# Side-chain swaps in a nanobody against a Chloroflexota methyltransferase

The surface covered by this nanobody lay near the N-terminus of a Chloroflexota methylated-DNA--[protein]-cysteine S-methyltransferase, possibly represented here by a single domain. Strands, helices and a loop came together there, mixing hydrophobic side chains with charges of both signs.

Target sequence: MSYDVFETPLGWVGVVASVNGVRKTTLPEPSVDAALSGLGPDRAGAAHDPEALAQYRKVIEEYLAGKRTDLSTLPVDSRRSTEFFTKAWAACRRIPAGETRTYAWLANEAGRPRAMRAAGQAMARNPLPLVVPCHRVVGSDGGLHGFGGSVGLPLKKRLLELERRGKPAG

Starting nanobody: QVQLVQSGGGLVQAGGSLRLSCAASVRLSSIIPMGWYRQAPGKQRELVADIDRSGNINYADSGKGRFTISRDNAKNTVYLQMNRLKPEDTAVYYCHALLRGRSTYSAWGQGTQVTVSS

Here is the predicted structure of the unmutated complex.
Amino acid sequence: MSYDVFETPLGWVGVVASVNGVRKTTLPEPSVDAALSGLGPDRAGAAHDPEALAQYRKVIEEYLAGKRTDLSTLPVDSRRSTEFFTKAWAACRRIPAGETRTYAWLANEAGRPRAMRAAGQAMARNPLPLVVPCHRVVGSDGGLHGFGGSVGLPLKKRLLELERRGKPAG
Amino acid sequence: QVQLVQSGGGLVQAGGSLRLSCAASVRLSSIIPMGWYRQAPGKQRELVADIDRSGNINYADSGKGRFTISRDNAKNTVYLQMNRLKPEDTAVYYCHALLRGRSTYSAWGQGTQVTVSS
């Protein structure tokens, strides 16, 4: 397992990956220390290896600079979780940049249409923010709720606005 | 240019102990994490342990429960106490520091041979 922490236009991002793909990302953080800490237990036994992570760094940097809208092609090393969370993260990953979906939609796509609270928990426990774009899931009123607590809502708004400007023509 | 000067290491029988030291030319508060990697012949360099500025510790599984990392901020030094050593621990041990420049980058110590005889 390898990790890197790198600066982007929106802040510092941490990434952990295996040979099979990305296992953990952080949201953009205000400091290198916060990004390193945000990798948490997933950094256990991981070696700092910026060369091994270079493809992820390039793509994430370009996305946060507004030069790319799609992270869906990045390989993911899926962690074990409940079937519902796994389906919810997969459904979330299918939401196109510049679009949003509701928690009700997410619950339905994950196979439990009435489980909106569980869909919210799946987004809160997302190990791969940005790559699994939980910021694209919003309340039924269009409200930006439940993203990284109160300090996360400005970032959710910035990410949605960044994607709107860079929205692909198809 | 950050310099990392290692000391310790050598030959020890299985079940024995060694302490590695690594002194940095800068304050440890300037280093994001600092710790050790090791490389056995014919193998890739692997993390052993590191400690960040906040004191959070990351251990690799191979030495977990036998190895302890610590630091002395006044001496700008990080220590690896290795107990109950096994022949599989035989490797060159490299001190490592992650630093901030325009991005993050690594500084490495000169390497110290640890040899564990059966």

All structures and outcomes here were computed, and no nanobody was made or measured. Residues are numbered sequentially along each chain, without an antibody numbering scheme. Each mutant carried one swap and was compared with the incumbent, the best design up to that point.

## D50M

The nanobody's Asp50, in CDR2, formed a salt bridge with Arg43 on a target helix. The D50M mutant, built from the starting design, was predicted to be a much weaker binder.

It could not be placed on the target with confidence. Methionine has no charge to offer arginine, so the lost ion pair was the likely cause.

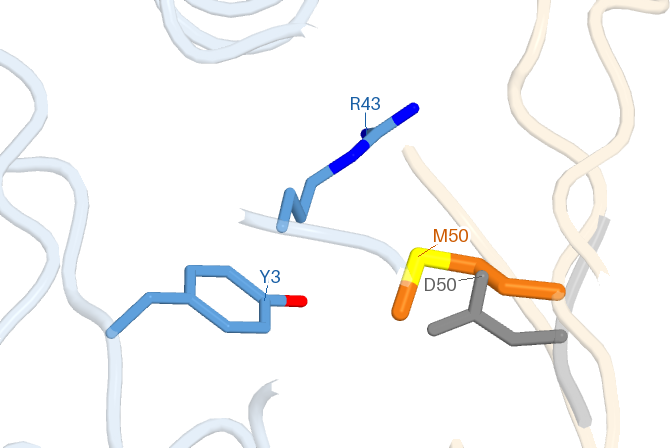
D50M beside target Tyr3 and Arg43, with the old side chain gray, the new one orange and target residues blue. Each close-up shows one of several predicted models, with close polar atoms joined by dashes; the text counts only contacts that most of the models share.

## L98N

Leu98, in CDR3, rested against His48 in a target loop. Under L98N, predicted binding was far worse.

No reliable pose emerged. Asparagine resembles leucine in shape but is polar, and it probably could not replace a hydrocarbon surface against the histidine ring.

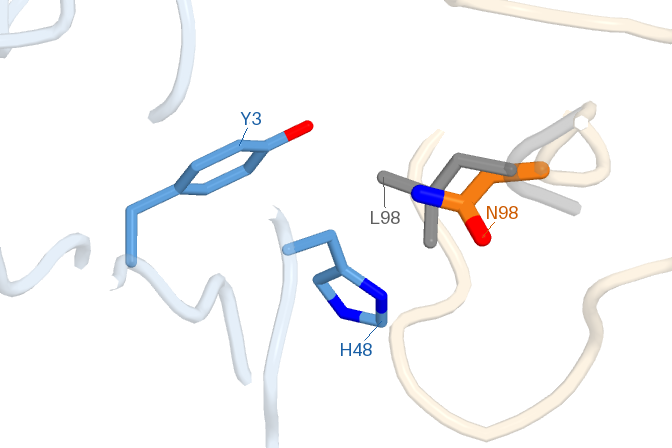
L98N overlaid on the earlier design's pose, with target Tyr3 and His48.

## T104V

Thr104 of CDR3 hydrogen-bonded to the target's Asp4 and to the backbone of its Val5. When T104V was introduced, modelled binding improved, and this mutant became the incumbent.

Val104 gave up both hydrogen bonds and packed against Val5 and Trp12 on the target's strands. Valine keeps threonine's branched shape but has a methyl in place of the hydroxyl. Hydrophobic contact was apparently worth more here than polar bonds, for which water competes.

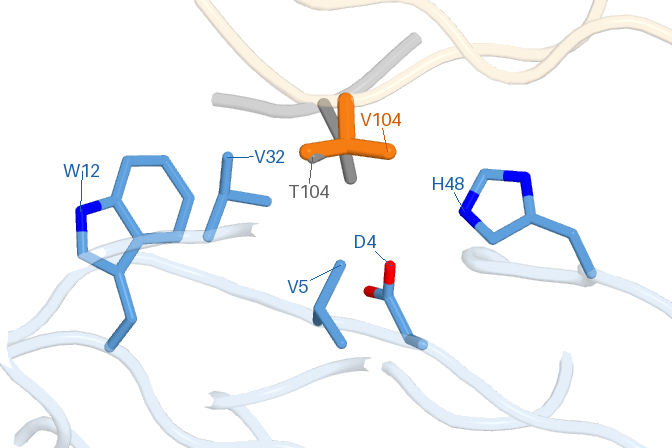
T104V among target Asp4, Val5, Trp12, Val32 and His48.

## D52M

Asp52, in CDR2, had no steady contact with the target. The D52M mutant was predicted to bind much more strongly and took over as incumbent, carrying T104V with it.

Met52 lay against Asp33 and Leu36 on a target helix. The nanobody's Ile32 also gained contact with Asp33, and its Leu98 with Leu36. The flexible, nonpolar side chain probably covered exposed helix surface, and removing a negative charge near Asp33 may have helped too.

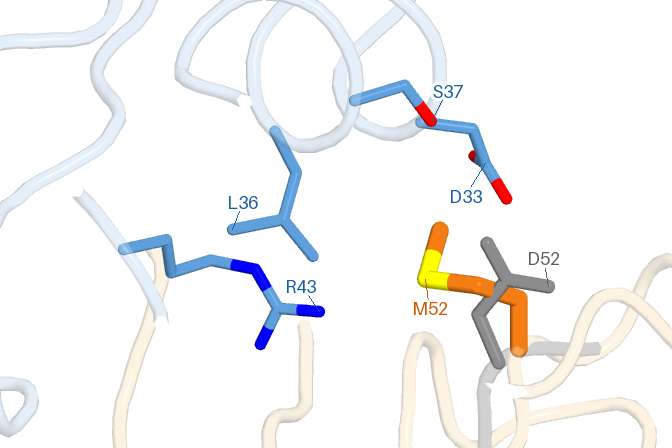
D52M with target Asp33, Leu36, Ser37 and Arg43.

## V104L

In this incumbent, the nanobody's Val104 kept Trp12 as its steady target partner. Under V104L, which added one carbon, computed binding was far worse.

Leu104 touched the target's Val5 and Val32 instead of Trp12, while the nanobody's Ile32 lost Asp33. The longer side chain, branching farther from the backbone, seemingly did not fit where valine had.

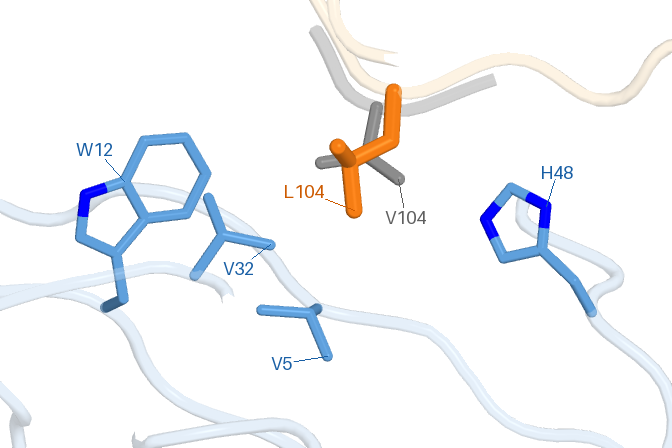
V104L near target Val5, Trp12, Val32 and His48.

## V104P

Proline was tried in place of Val104, again at the contact with the target's Trp12. When V104P was introduced, predicted binding declined sharply.

Pro104 still touched Trp12, but the nanobody's Leu98 came away from the target's Leu36. Proline restricts the backbone and lacks an amide hydrogen, so it may have distorted CDR3 even while preserving the local contact.

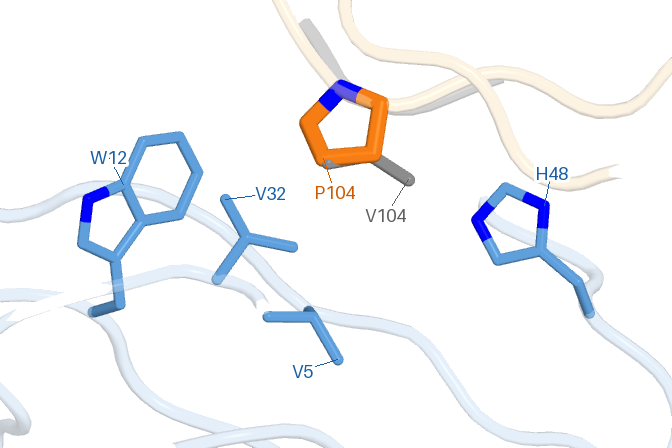
V104P with target Val5, Trp12, Val32 and His48.

## V104F

This swap replaced Val104 with an aromatic residue next to the target's Trp12. The V104F mutant was a much weaker binder in the predictions.

Its position on the target was uncertain. Aromatic rings can stack well, but this one was probably too bulky for the site.

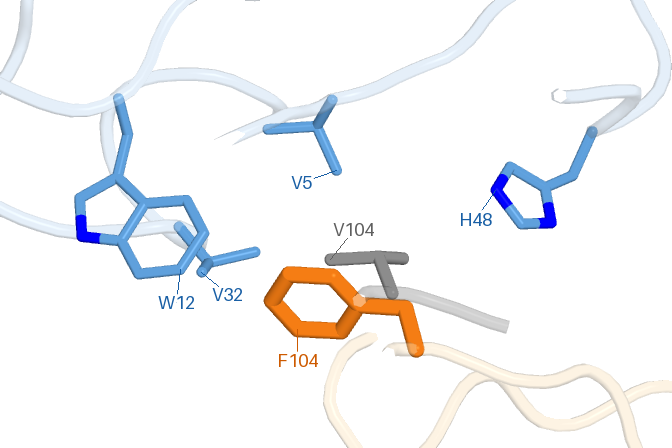
V104F alongside target Val5, Trp12, Val32 and His48.

## R100N

Arg100, in CDR3, formed a salt bridge with the target's Glu7 and leaned on its Trp12. Under R100N, predicted binding was essentially unaffected, and the incumbent kept its arginine.

Asn100 retained contact with Trp12, although the salt bridge disappeared and the nanobody's Val104 no longer packed on that ring. The Glu7 pairing thus seemed dispensable, as exposed ion pairs often are. The contacts did not explain why the change at Val104 was tolerated.

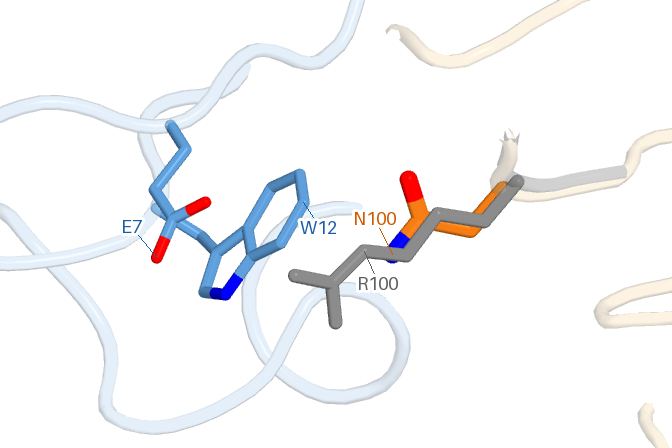
R100N beside target Glu7 and Trp12.

## R53N

Arg53, in CDR2, was salt-bridged to the target's Asp33. When R53N was introduced, modelled binding fell steeply.

Asn53 only grazed Asp33, and a new contact between the nanobody's Val104 and the target's Val32 did not compensate. Both the reach and the charge of arginine probably mattered. The same swap had been tolerated at position 100, so a salt bridge's presence alone said little about its value.

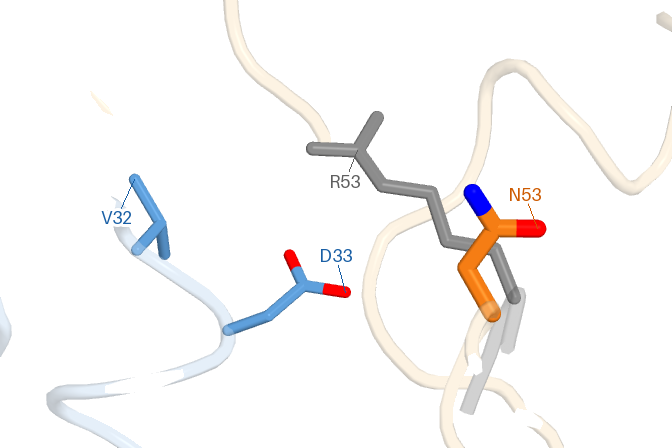
R53N with target Val32 and Asp33.

## L98Y

By now, Leu98 of CDR3 touched both Leu36 and His48 of the target. The L98Y mutant was expected to bind far more weakly than the incumbent.

No trustworthy complex was obtained. Together with the asparagine result, this suggested a site suited to a medium-sized aliphatic side chain, with little tolerance for polarity or a large ring.

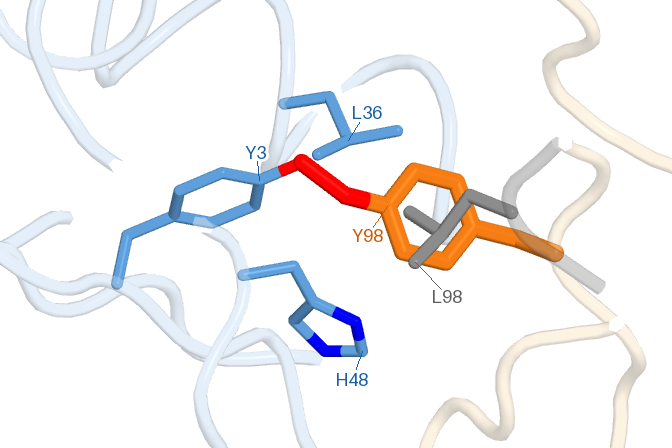
L98Y among target Tyr3, Leu36 and His48.

## P33I

The nanobody's Pro33, in CDR1, sat against the target's Leu36. Under P33I, predicted binding was worse.

Ile33 kept that contact, and the nanobody's Val104 regained the target's Val5, but Ile32 of CDR1 lost the target's Asp33. Proline's rigid ring may have helped hold its neighbour against the helix.

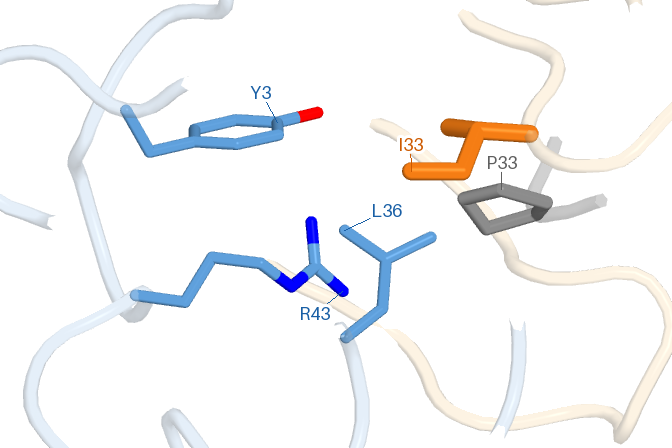
P33I with target Tyr3, Leu36 and Arg43.

## D50Y

Tyrosine replaced the CDR2 Asp50, which was still paired with the target's Arg43. When D50Y was introduced, computed binding declined greatly.

The model settled on no dependable pose. Tyrosine can offer arginine a ring face or a hydrogen bond, but it fared poorly, as methionine had. Both were larger and uncharged, pointing to a preference for a compact acid.

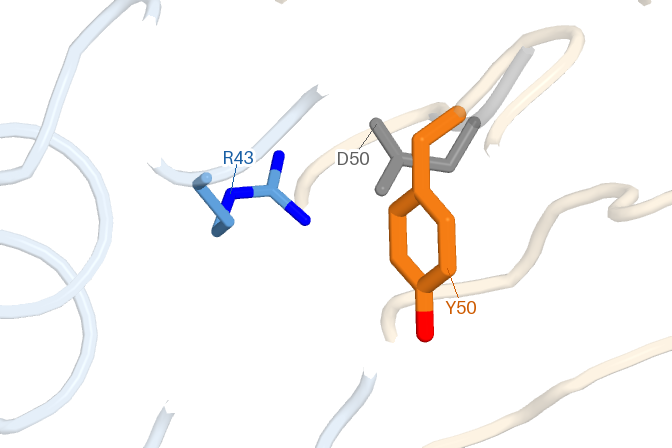
D50Y superimposed on the earlier design's pose, with target Arg43.

## V104M

Methionine offered a long, unbranched alternative to Val104 at the target's Trp12. The V104M mutant was predicted to be the weaker binder.

Met104 reached the target's Val5, Trp12 and Val32, and the nanobody's Ile32 picked up Leu36, so wider contact did not ensure a better prediction. Flexibility may explain why methionine cost less than leucine or phenylalanine, although ordering such a chain carries its own penalty.

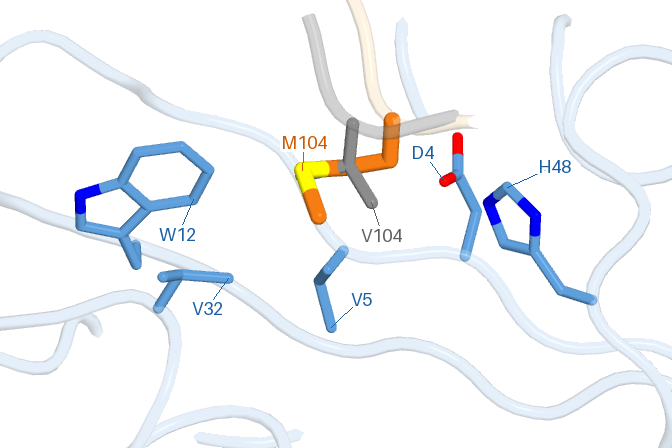
V104M among target Asp4, Val5, Trp12, Val32 and His48.

## V104R

This swap put a long, charged side chain where Val104 met the target's Trp12. Under V104R, modelled binding was far worse.

The nanobody shifted, and Arg104 ended up close to the target's like-charged Arg57. The nanobody's Tyr37 moved its hydrogen bond from the backbone of Ala46 to that of His48, which its His96 now also touched. Its Leu47 lost the target's Ala44, and its Leu98 lost Leu36. Excess size and charge repulsion probably both contributed.

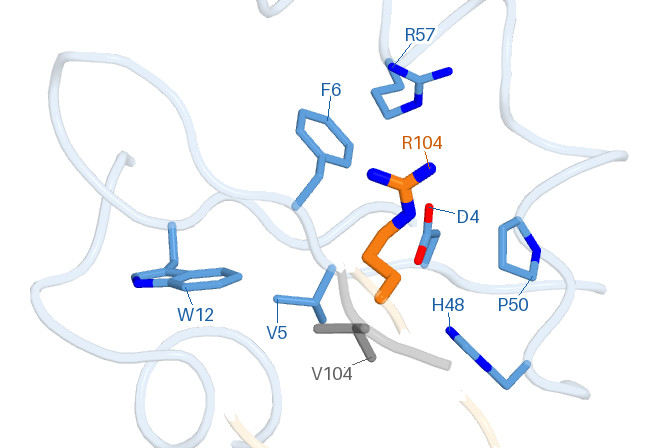
V104R with target residues including Val5, Trp12, His48 and Arg57.

## S106A

Ser106, in CDR3, hydrogen-bonded to the target's His48. When S106A was introduced, predicted binding dropped sharply.

Ala106 made only faint contact with His48, and the nanobody's Leu98 gained the target's Tyr3 without offsetting the loss. Since alanine differs from serine only by the hydroxyl, that hydrogen bond was probably an important anchor.

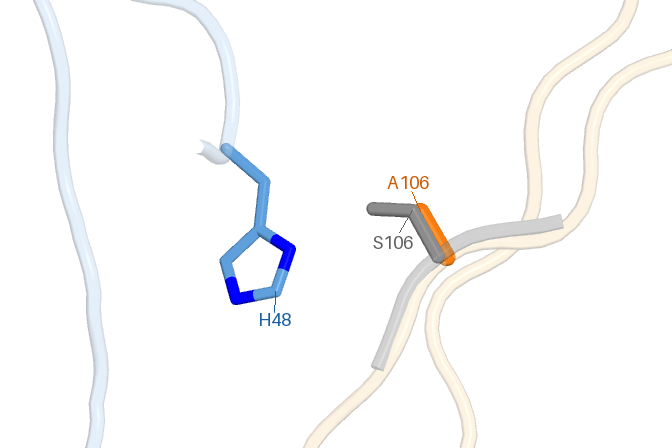
S106A beside target His48.

## The resulting design

The best design overall combined T104V and D52M. It had a confidently modelled interface and was predicted to bind far better than the starting nanobody.

Final nanobody: QVQLVQSGGGLVQAGGSLRLSCAASVRLSSIIPMGWYRQAPGKQRELVADIMRSGNINYADSGKGRFTISRDNAKNTVYLQMNRLKPEDTAVYYCHALLRGRSVYSAWGQGTQVTVSS

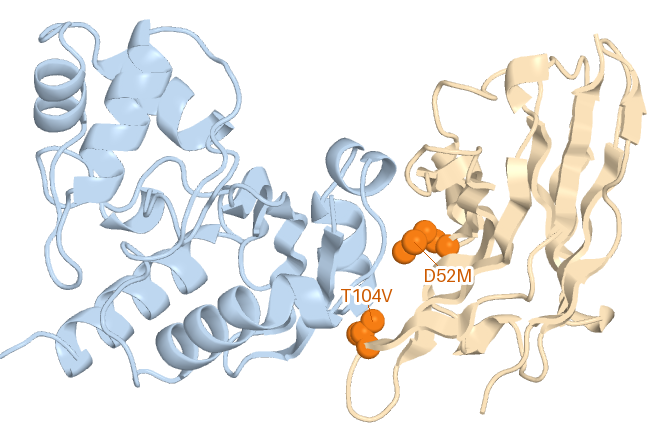
The whole final complex, with the target pale blue, the nanobody pale orange and the side chains changed from the start as orange spheres.

## What this target wanted from a binder

The predictions favored a few specific polar anchors: an acid at nanobody position 50 for the target's Arg43, arginine at 53 for its Asp33, and a serine hydroxyl at 106 for its His48. The charge at nanobody position 100 appeared optional.

Around those anchors, they favored well-fitted nonpolar side chains: methionine at 52 and proline at 33 against the target helix bearing Leu36, leucine at 98 against Leu36 and His48, and small, branched valine at 104 against Trp12. The nanobody's Ile32, Tyr37 and Leu47 also lined the interface but were never varied.

The swaps to avoid, by these predictions, were those that removed an anchor, put a polar or aromatic residue at 98, or brought extra bulk, positive charge or proline to 104.